# Mutating a nanobody against a DUF4177 domain-containing protein

An arginine offers its long, positively charged side chain from one strand of the target, a DUF4177 domain-containing protein from Hymenobacter. Nearby lie a histidine, a glutamate and several hydrophobic residues. All structures and outcomes here are computed predictions, and none comes from an experiment.

Target sequence: MLPFSTCCRRALLGAALLLPLGALPAAAQGTFATTTFHQPPALEYLTLTFIESAKHEFAKMVLAPSFHATSETSLDAYDSFTEAGNSWAYQHNQERLAKQLDELATEGWEVFEVHAAPYLPASEAYSTRYLLRRPRR

Starting nanobody: QVQLQESGGGLVQAGGSLRLSCAASGSSDIPVYMGWYRQAPGKLRELVAAIGEWGNANYADSVKGRFTISRDNAKNTVYLQMNSLKAEDTAVYYCNAIILEGSRWREYWGQGTQVTVSS

The predicted pose of the binder on its target:
Amino acid sequence: MLPFSTCCRRALLGAALLLPLGALPAAAQGTFATTTFHQPPALEYLTLTFIESAKHEFAKMVLAPSFHATSETSLDAYDSFTEAGNSWAYQHNQERLAKQLDELATEGWEVFEVHAAPYLPASEAYSTRYLLRRPRR
Amino acid sequence: QVQLQESGGGLVQAGGSLRLSCAASGSSDIPVYMGWYRQAPGKLRELVAAIGEWGNANYADSVKGRFTISRDNAKNTVYLQMNSLKAEDTAVYYCNAIILEGSRWREYWGQGTQVTVSS
């Protein structure tokens, strides 16, 4: 399995191929990789959708599938997106995101894509989706 | 049962263009991720371009500015417009999609389409 360890690794993932390969001889790895690695290793996937909103009913983190029996975690709603006065709510939401990403990382989940949604005026929401993967265990 | 079907590959001269298509069938959901990977002889499969459900696109450094990925969610189809093709772009191109089925994300691959860039 390729080493996926940093948030800035998309170029490395694009060049990624297999395992920590430094222990194998180059000739053996080349021959072995050519004949046996036509398919990527089996992976499993998880999404974390971080929804920031001025409306309490939409401010949440959503996990799919659930993680440790949890699929949703409420977040603090903002007074408005145009005010720096949301600093406590923003800080608290960011800390919960970071804690969730840390917990996922301890179980081998690695972020490989981060997507920002277009503005969602009806829900007054700004959404960021983290796509995570890990080797199937 | 989900199937991915690639098309649009072929032989093209250096500097030319091709447009690859990949249609997903058998799914009721829009894929959260669709991508194009390629594998040249003697090399490992590598990411070329990927696009998210909301249109967020990313590219391998080697194709930035030359290739454009796009998707049509109504048709469950992803496209790769390949311009200014070079000999090193010669490879089998594989379509990939990640789709929610029940409570689990499932990854699907197409069978590949050959792109050959001649001098």

Numbering is sequential along each chain rather than by an antibody scheme. Every mutation is in the nanobody, and each mutant is compared with the parent, the best design so far.

## Glu53→Arg

What does reversing a charge in CDR2 do?

Result: Glu53→Arg is predicted to weaken binding sharply. The parent's glutamate forms a salt bridge with target Arg129, whereas the mutant has no reliable pose. Replacing attraction with repulsion is a likely cause.

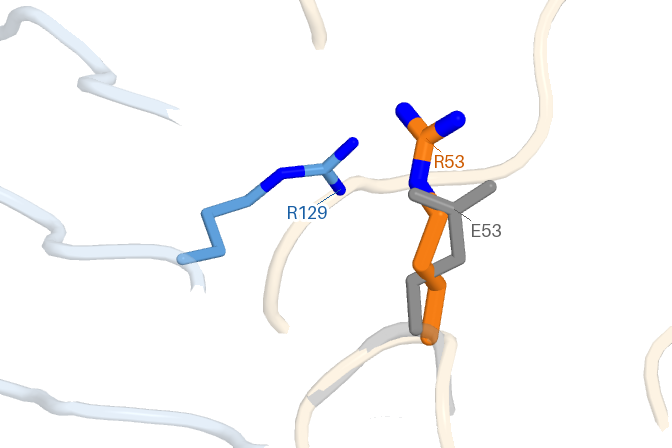
Glu53→Arg overlaid on the parent's pose near Arg129, with the old side chain gray, the new one orange and target residues blue. Only one of the repeated predictions is pictured each time, with dashes for its possible hydrogen bonds; only those that persist from model to model count as bonds in the text.

## Val32→Gln

How does glutamine compare with valine in CDR1?

Result: With Val32→Gln, predicted binding is much weaker. Valine rests against target Arg129, and the mutant cannot be placed with confidence. A longer, polar side chain may fit poorly where a compact, hydrophobic one sits.

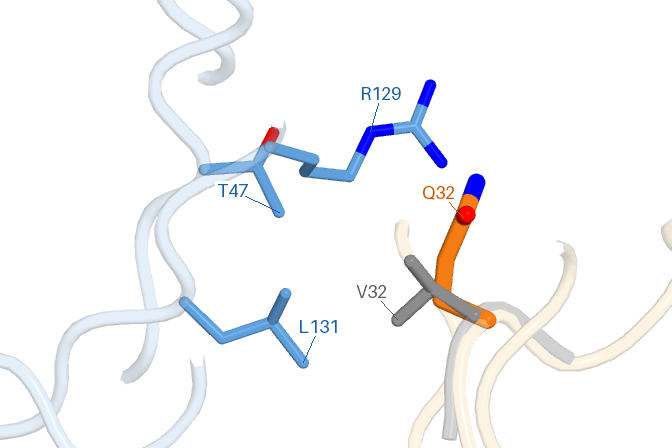
Val32→Gln overlaid on the parent's pose, with target Thr47, Arg129 and Leu131.

## Trp54→Tyr

Can one aromatic residue replace another in CDR2?

Result: Trp54→Tyr is predicted to be very damaging. Tryptophan spreads across target His115, Ala116, Ala117 and Arg129. With tyrosine no dependable pose emerges, perhaps because its smaller ring covers this patch less well.

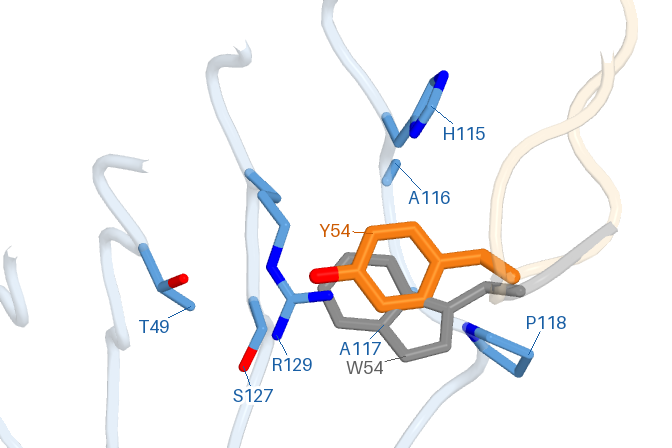
Trp54→Tyr overlaid on the parent's pose, with target residues including His115, Ala116, Ala117 and Arg129.

## Gly52→Arg/Glu53→Tyr

What happens when neighboring CDR2 residues both grow?

Result: The Gly52→Arg/Glu53→Tyr mutant is far less likely to bind, by the model, and its placement is uncertain. Gly52 only grazes target His115, so arginine may crowd that spot, while tyrosine cannot keep the salt bridge to target Arg129. Their separate effects are unknown.

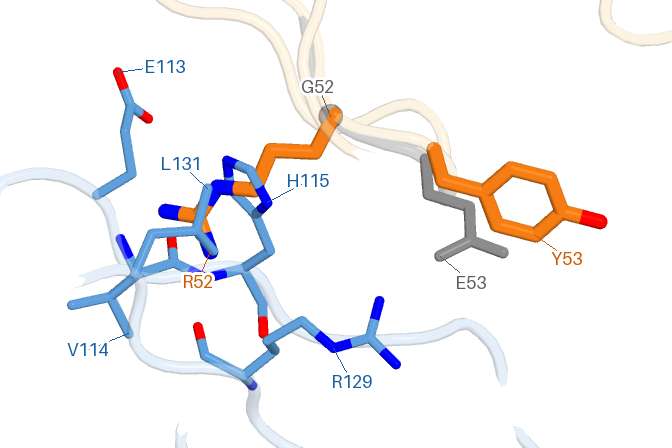
Gly52→Arg/Glu53→Tyr overlaid on the parent's pose, with target residues including His115 and Arg129.

## Asp29→Ser/Asn58→Lys

What follows from removing an acid in CDR1 and adding a base in CDR2?

Result: Asp29→Ser/Asn58→Lys is predicted to strengthen binding, and this mutant becomes the parent. Asn58 hydrogen-bonds to target Glu113; lysine lies against that glutamate and forms a salt bridge. Position 29 has no lasting target contact before or after. The charge pair is a plausible explanation, but the pose shifts and neither mutation is tested alone.

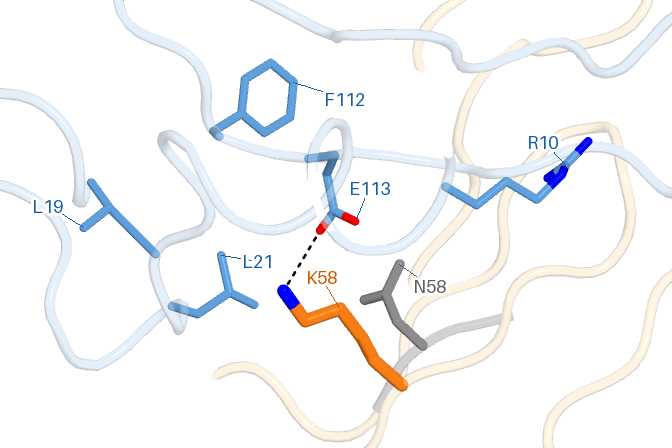
Asn58→Lys, with target residues including Phe112 and Glu113.

## Ser28→Thr

Does an extra methyl group in CDR1 matter?

Result: Ser28→Thr is predicted to be tolerated, with essentially no change, and the parent stays. The pose moves, but neither residue consistently touches the target.

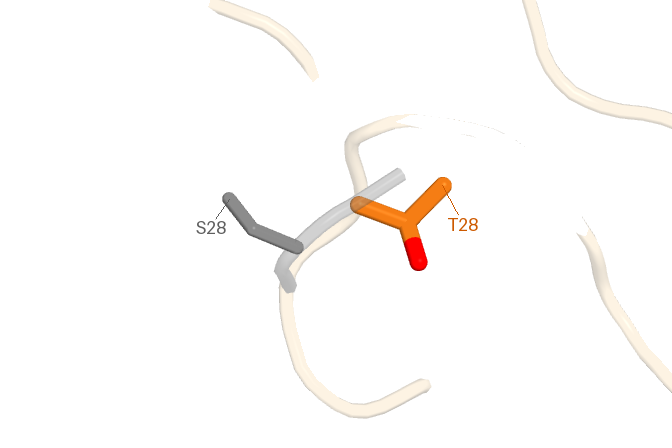
Ser28→Thr with the parent overlaid on the new pose, and no target residue near enough to draw.

## Ser103→Asp

How does a negative charge in CDR3 fare?

Result: Ser103→Asp is predicted to boost binding and is carried forward. Serine and aspartate alike merely brush target Pro65, so local contacts do not explain the gain. The pose shifts, and the nanobody's framework residues Arg45 and Trp109 now meet target Phe37, which may contribute.

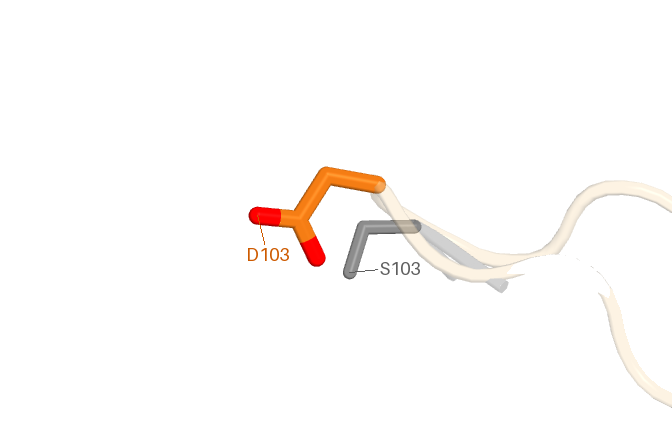
Ser103→Asp, with no target residue near enough to draw.

## Trp54→Tyr in the current parent

What does tyrosine at position 54 do in this background?

Result: Trp54→Tyr is predicted to diminish binding, so tryptophan stays. Tyrosine keeps target His115, Ala116 and Ala117 and reaches Pro118, but gives up Ser127 and Arg129. In the shifted pose, nanobody Trp105 gains a hydrogen bond to target Thr47. However, nanobody Val32 leaves target Arg129, Tyr33 leaves target Leu131, and Asn56 loses its hydrogen bond to the target's Ala116 backbone. The larger ring seems to help seat its neighbors too.

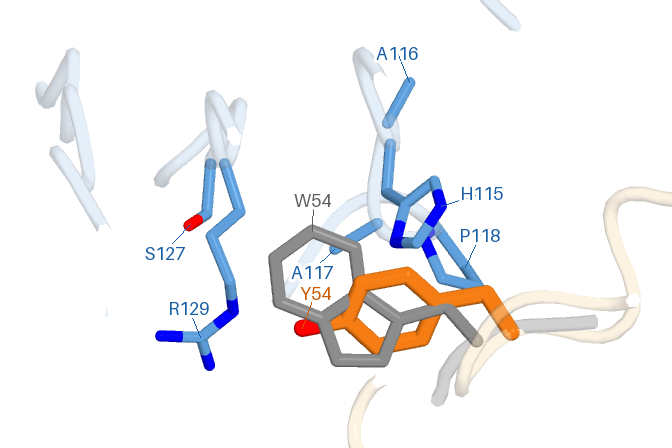
Trp54→Tyr, with target His115, Ala116, Ala117, Pro118, Ser127 and Arg129.

## Gly52→Ala

What does a methyl group do at this CDR2 glycine?

Result: Predicted binding is far weaker with Gly52→Ala. Alanine presses on target His115, which glycine hardly reaches; the pose shifts, and nanobody Trp109 loses target Phe37. There may be no room for a side chain here, which would also fit the earlier mutant carrying arginine.

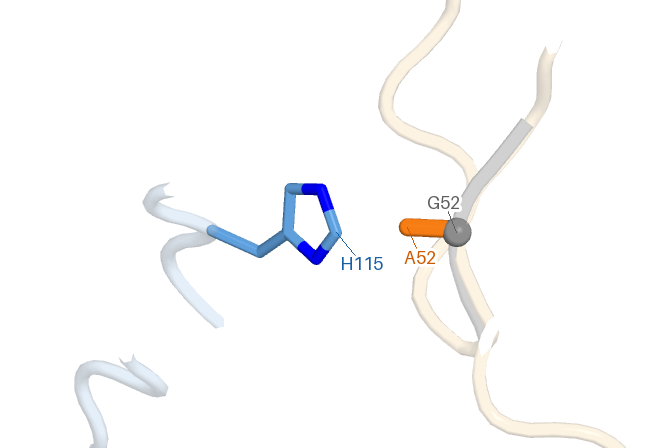
Gly52→Ala beside target His115, with the parent overlaid on the new pose.

## Leu100→Trp

How does a larger hydrophobic residue behave in CDR3?

Result: Leu100→Trp is predicted to be advantageous, giving a new parent. Leucine makes no stable contact, while tryptophan lies against target Ala64 and Pro65. Its broad ring probably buries nonpolar surface that leucine leaves uncovered.

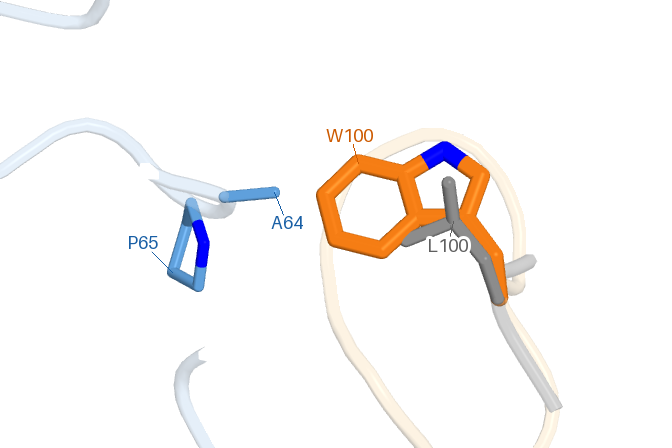
Leu100→Trp, with target Ala64 and Pro65.

## Ile98→Asp

Can an acid replace this CDR3 isoleucine?

Result: Ile98→Asp is predicted to diminish binding greatly. Isoleucine sits against target Tyr45, and the mutant finds no convincing pose. Aspartate probably sacrifices hydrophobic packing and puts a charge where it is poorly accommodated.

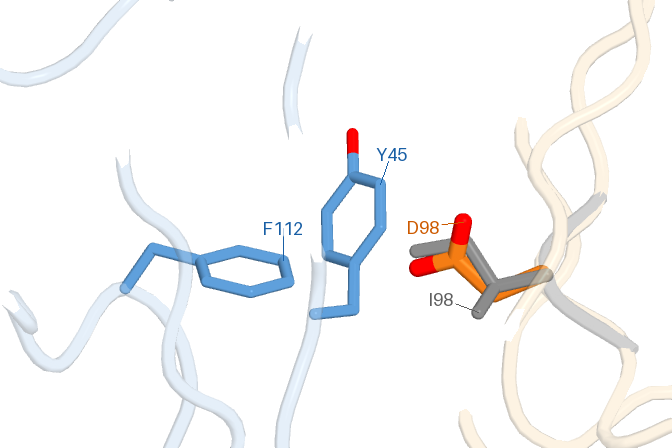
Ile98→Asp overlaid on the parent's pose, with target Tyr45 and Phe112.

## Glu107→Asp

What if a CDR3 acid is shortened?

Result: Glu107→Asp makes the nanobody much less likely to bind, by the model. Glutamate both hydrogen-bonds to target Tyr45 and rests against it; the mutant's pose is unresolved. The charge is unchanged, which suggests that reach matters.

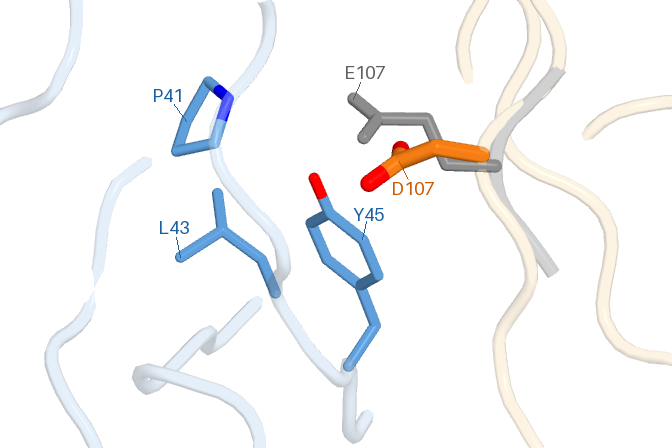
Glu107→Asp overlaid on the parent's pose, with target Pro41, Leu43 and Tyr45.

## Tyr33→Gly/Asn56→Ser

What comes of smaller residues in CDR1 and CDR2?

Result: Tyr33→Gly/Asn56→Ser is predicted to weaken binding severely. Glycine loses the tyrosine's packing on target Phe112, Glu113 and Leu131. Serine still touches target His115 and now hydrogen-bonds to it, but drops asparagine's bond to the Ala116 backbone. As the pose shifts, nanobody Lys58 gains a hydrogen bond to the target's Phe112 backbone, while framework Tyr37 loses target Phe37 and framework Leu44 loses target Thr36 and Phe37. The new hydrogen bonds apparently cannot offset the losses, and either mutation could be responsible.

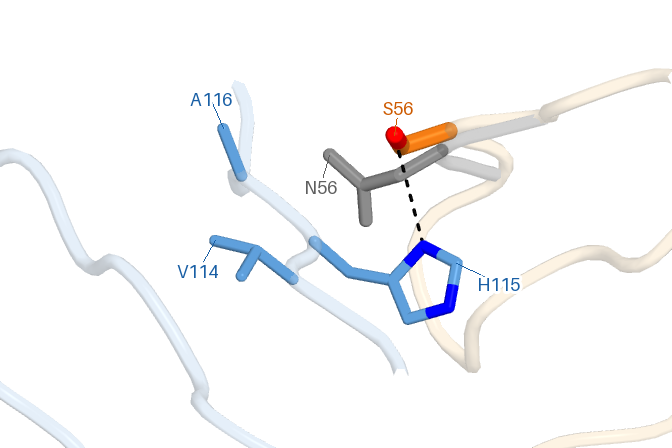
Asn56→Ser near target Val114, His115 and Ala116, with the parent overlaid on the new pose.

## Ile98→Ala

How does a small nonpolar residue do at position 98?

Result: Ile98→Ala is predicted to be highly damaging, and no trustworthy pose emerges. Alanine adds no charge, so the loss of isoleucine's bulk against target Tyr45 could explain both this mutant and the aspartate one.

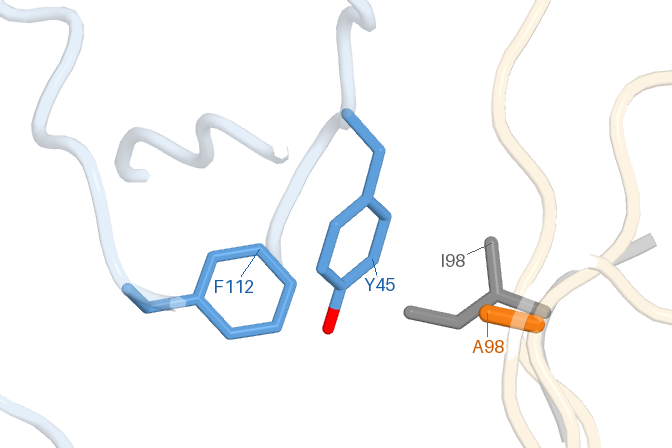
Ile98→Ala overlaid on the parent's pose, with target Tyr45 and Phe112.

## Glu53→Ser

What does a small neutral residue do at position 53?

Result: With Glu53→Ser, predicted binding is much weaker, and the pose is uncertain. Serine cannot form the salt bridge to target Arg129, but should neither repel nor crowd it. Every replacement tried here removes the negative charge, which is probably the common problem.

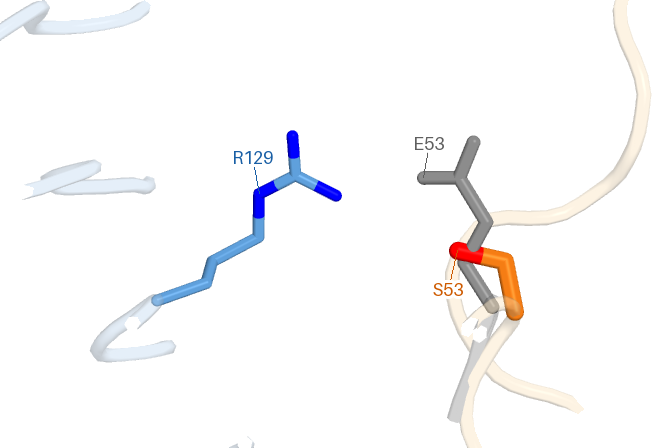
Glu53→Ser overlaid on the parent's pose, with target Arg129.

## Asn56→Tyr

How does an aromatic ring compare with this CDR2 amide?

Result: Asn56→Tyr is predicted to weaken binding. Tyrosine keeps the contact with target His115 but lacks the hydrogen bond to the Ala116 backbone. Serine also lacks it, suggesting that asparagine's amide is well placed.

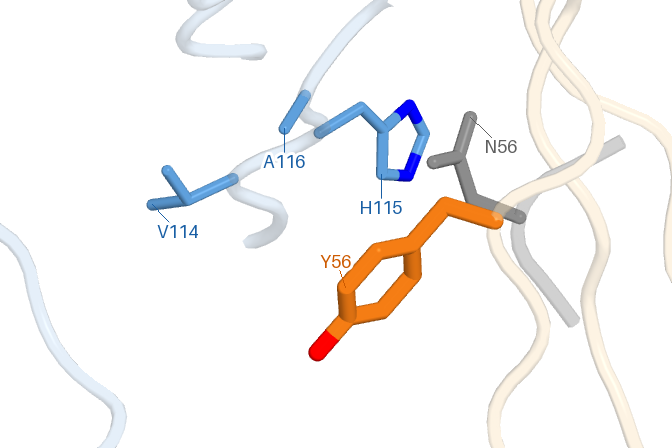
Asn56→Tyr, with target Val114, His115 and Ala116.

## Tyr33→Arg

Can a basic residue replace this CDR1 tyrosine?

Result: Tyr33→Arg leaves predicted binding about level, and the parent is kept. Arginine preserves the packing on target Phe112, Glu113 and Leu131 and adds a salt bridge to Glu113. The pose shifts, however, separating nanobody Val32, Tyr37 and Leu44 from target Arg129, Phe37 and Thr36, respectively. Gains and losses may cancel.

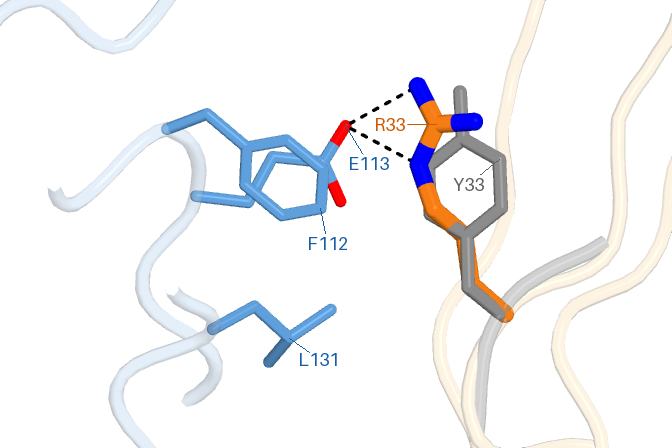
Tyr33→Arg near target Phe112, Glu113 and Leu131, with the parent overlaid on the new pose.

## The resulting design

The best design carries Asp29→Ser/Asn58→Lys/Leu100→Trp/Ser103→Asp. Its predicted binding is far stronger than the starting nanobody's, and its interface is modelled with confidence.

Final nanobody: QVQLQESGGGLVQAGGSLRLSCAASGSSSIPVYMGWYRQAPGKLRELVAAIGEWGNAKYADSVKGRFTISRDNAKNTVYLQMNSLKAEDTAVYYCNAIIWEGDRWREYWGQGTQVTVSS

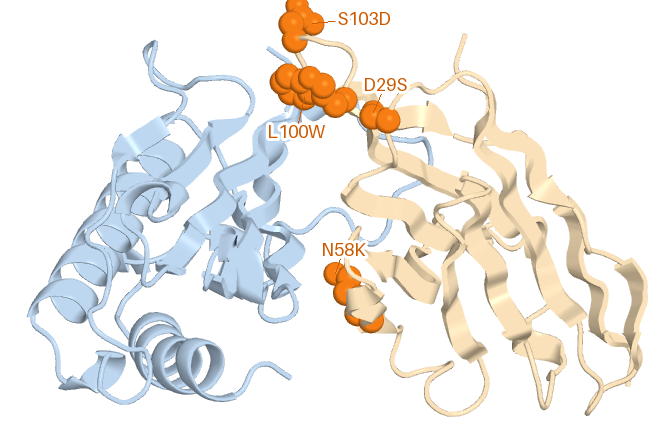
The final complex, with the target pale blue, the nanobody pale orange and the mutated side chains as orange spheres.

## What this target wants from a binder

Around target Arg129 and His115, the predictions favor an acid at nanobody position 53, compact valine at 32, broad tryptophan at 54, glycine at 52 and asparagine at 56 to bond the target backbone. Near target Glu113, they favor lysine at 58, though it is tested only alongside Ser29. Position 33 accepts tyrosine or arginine, both large enough to cover target Phe112 and Leu131.

At target Tyr45, the model prefers hydrophobic bulk at nanobody position 98 and glutamate's reach at 107. Tryptophan at 100 covers target Ala64 and Pro65, and aspartate at 103 is favored for unclear reasons. Nanobody Trp105 also meets target Tyr45 and Ala64, while framework Tyr37, Leu44, Arg45, Leu47 and Trp109 hold the target loop from Thr35 to Pro40; none of these is tested by mutation.

The predictions argue against removing the charge at 53, adding a side chain at 52, putting glutamine at 32 or tyrosine at 56, and shrinking 54, 98 or 107, even by a conservative substitution.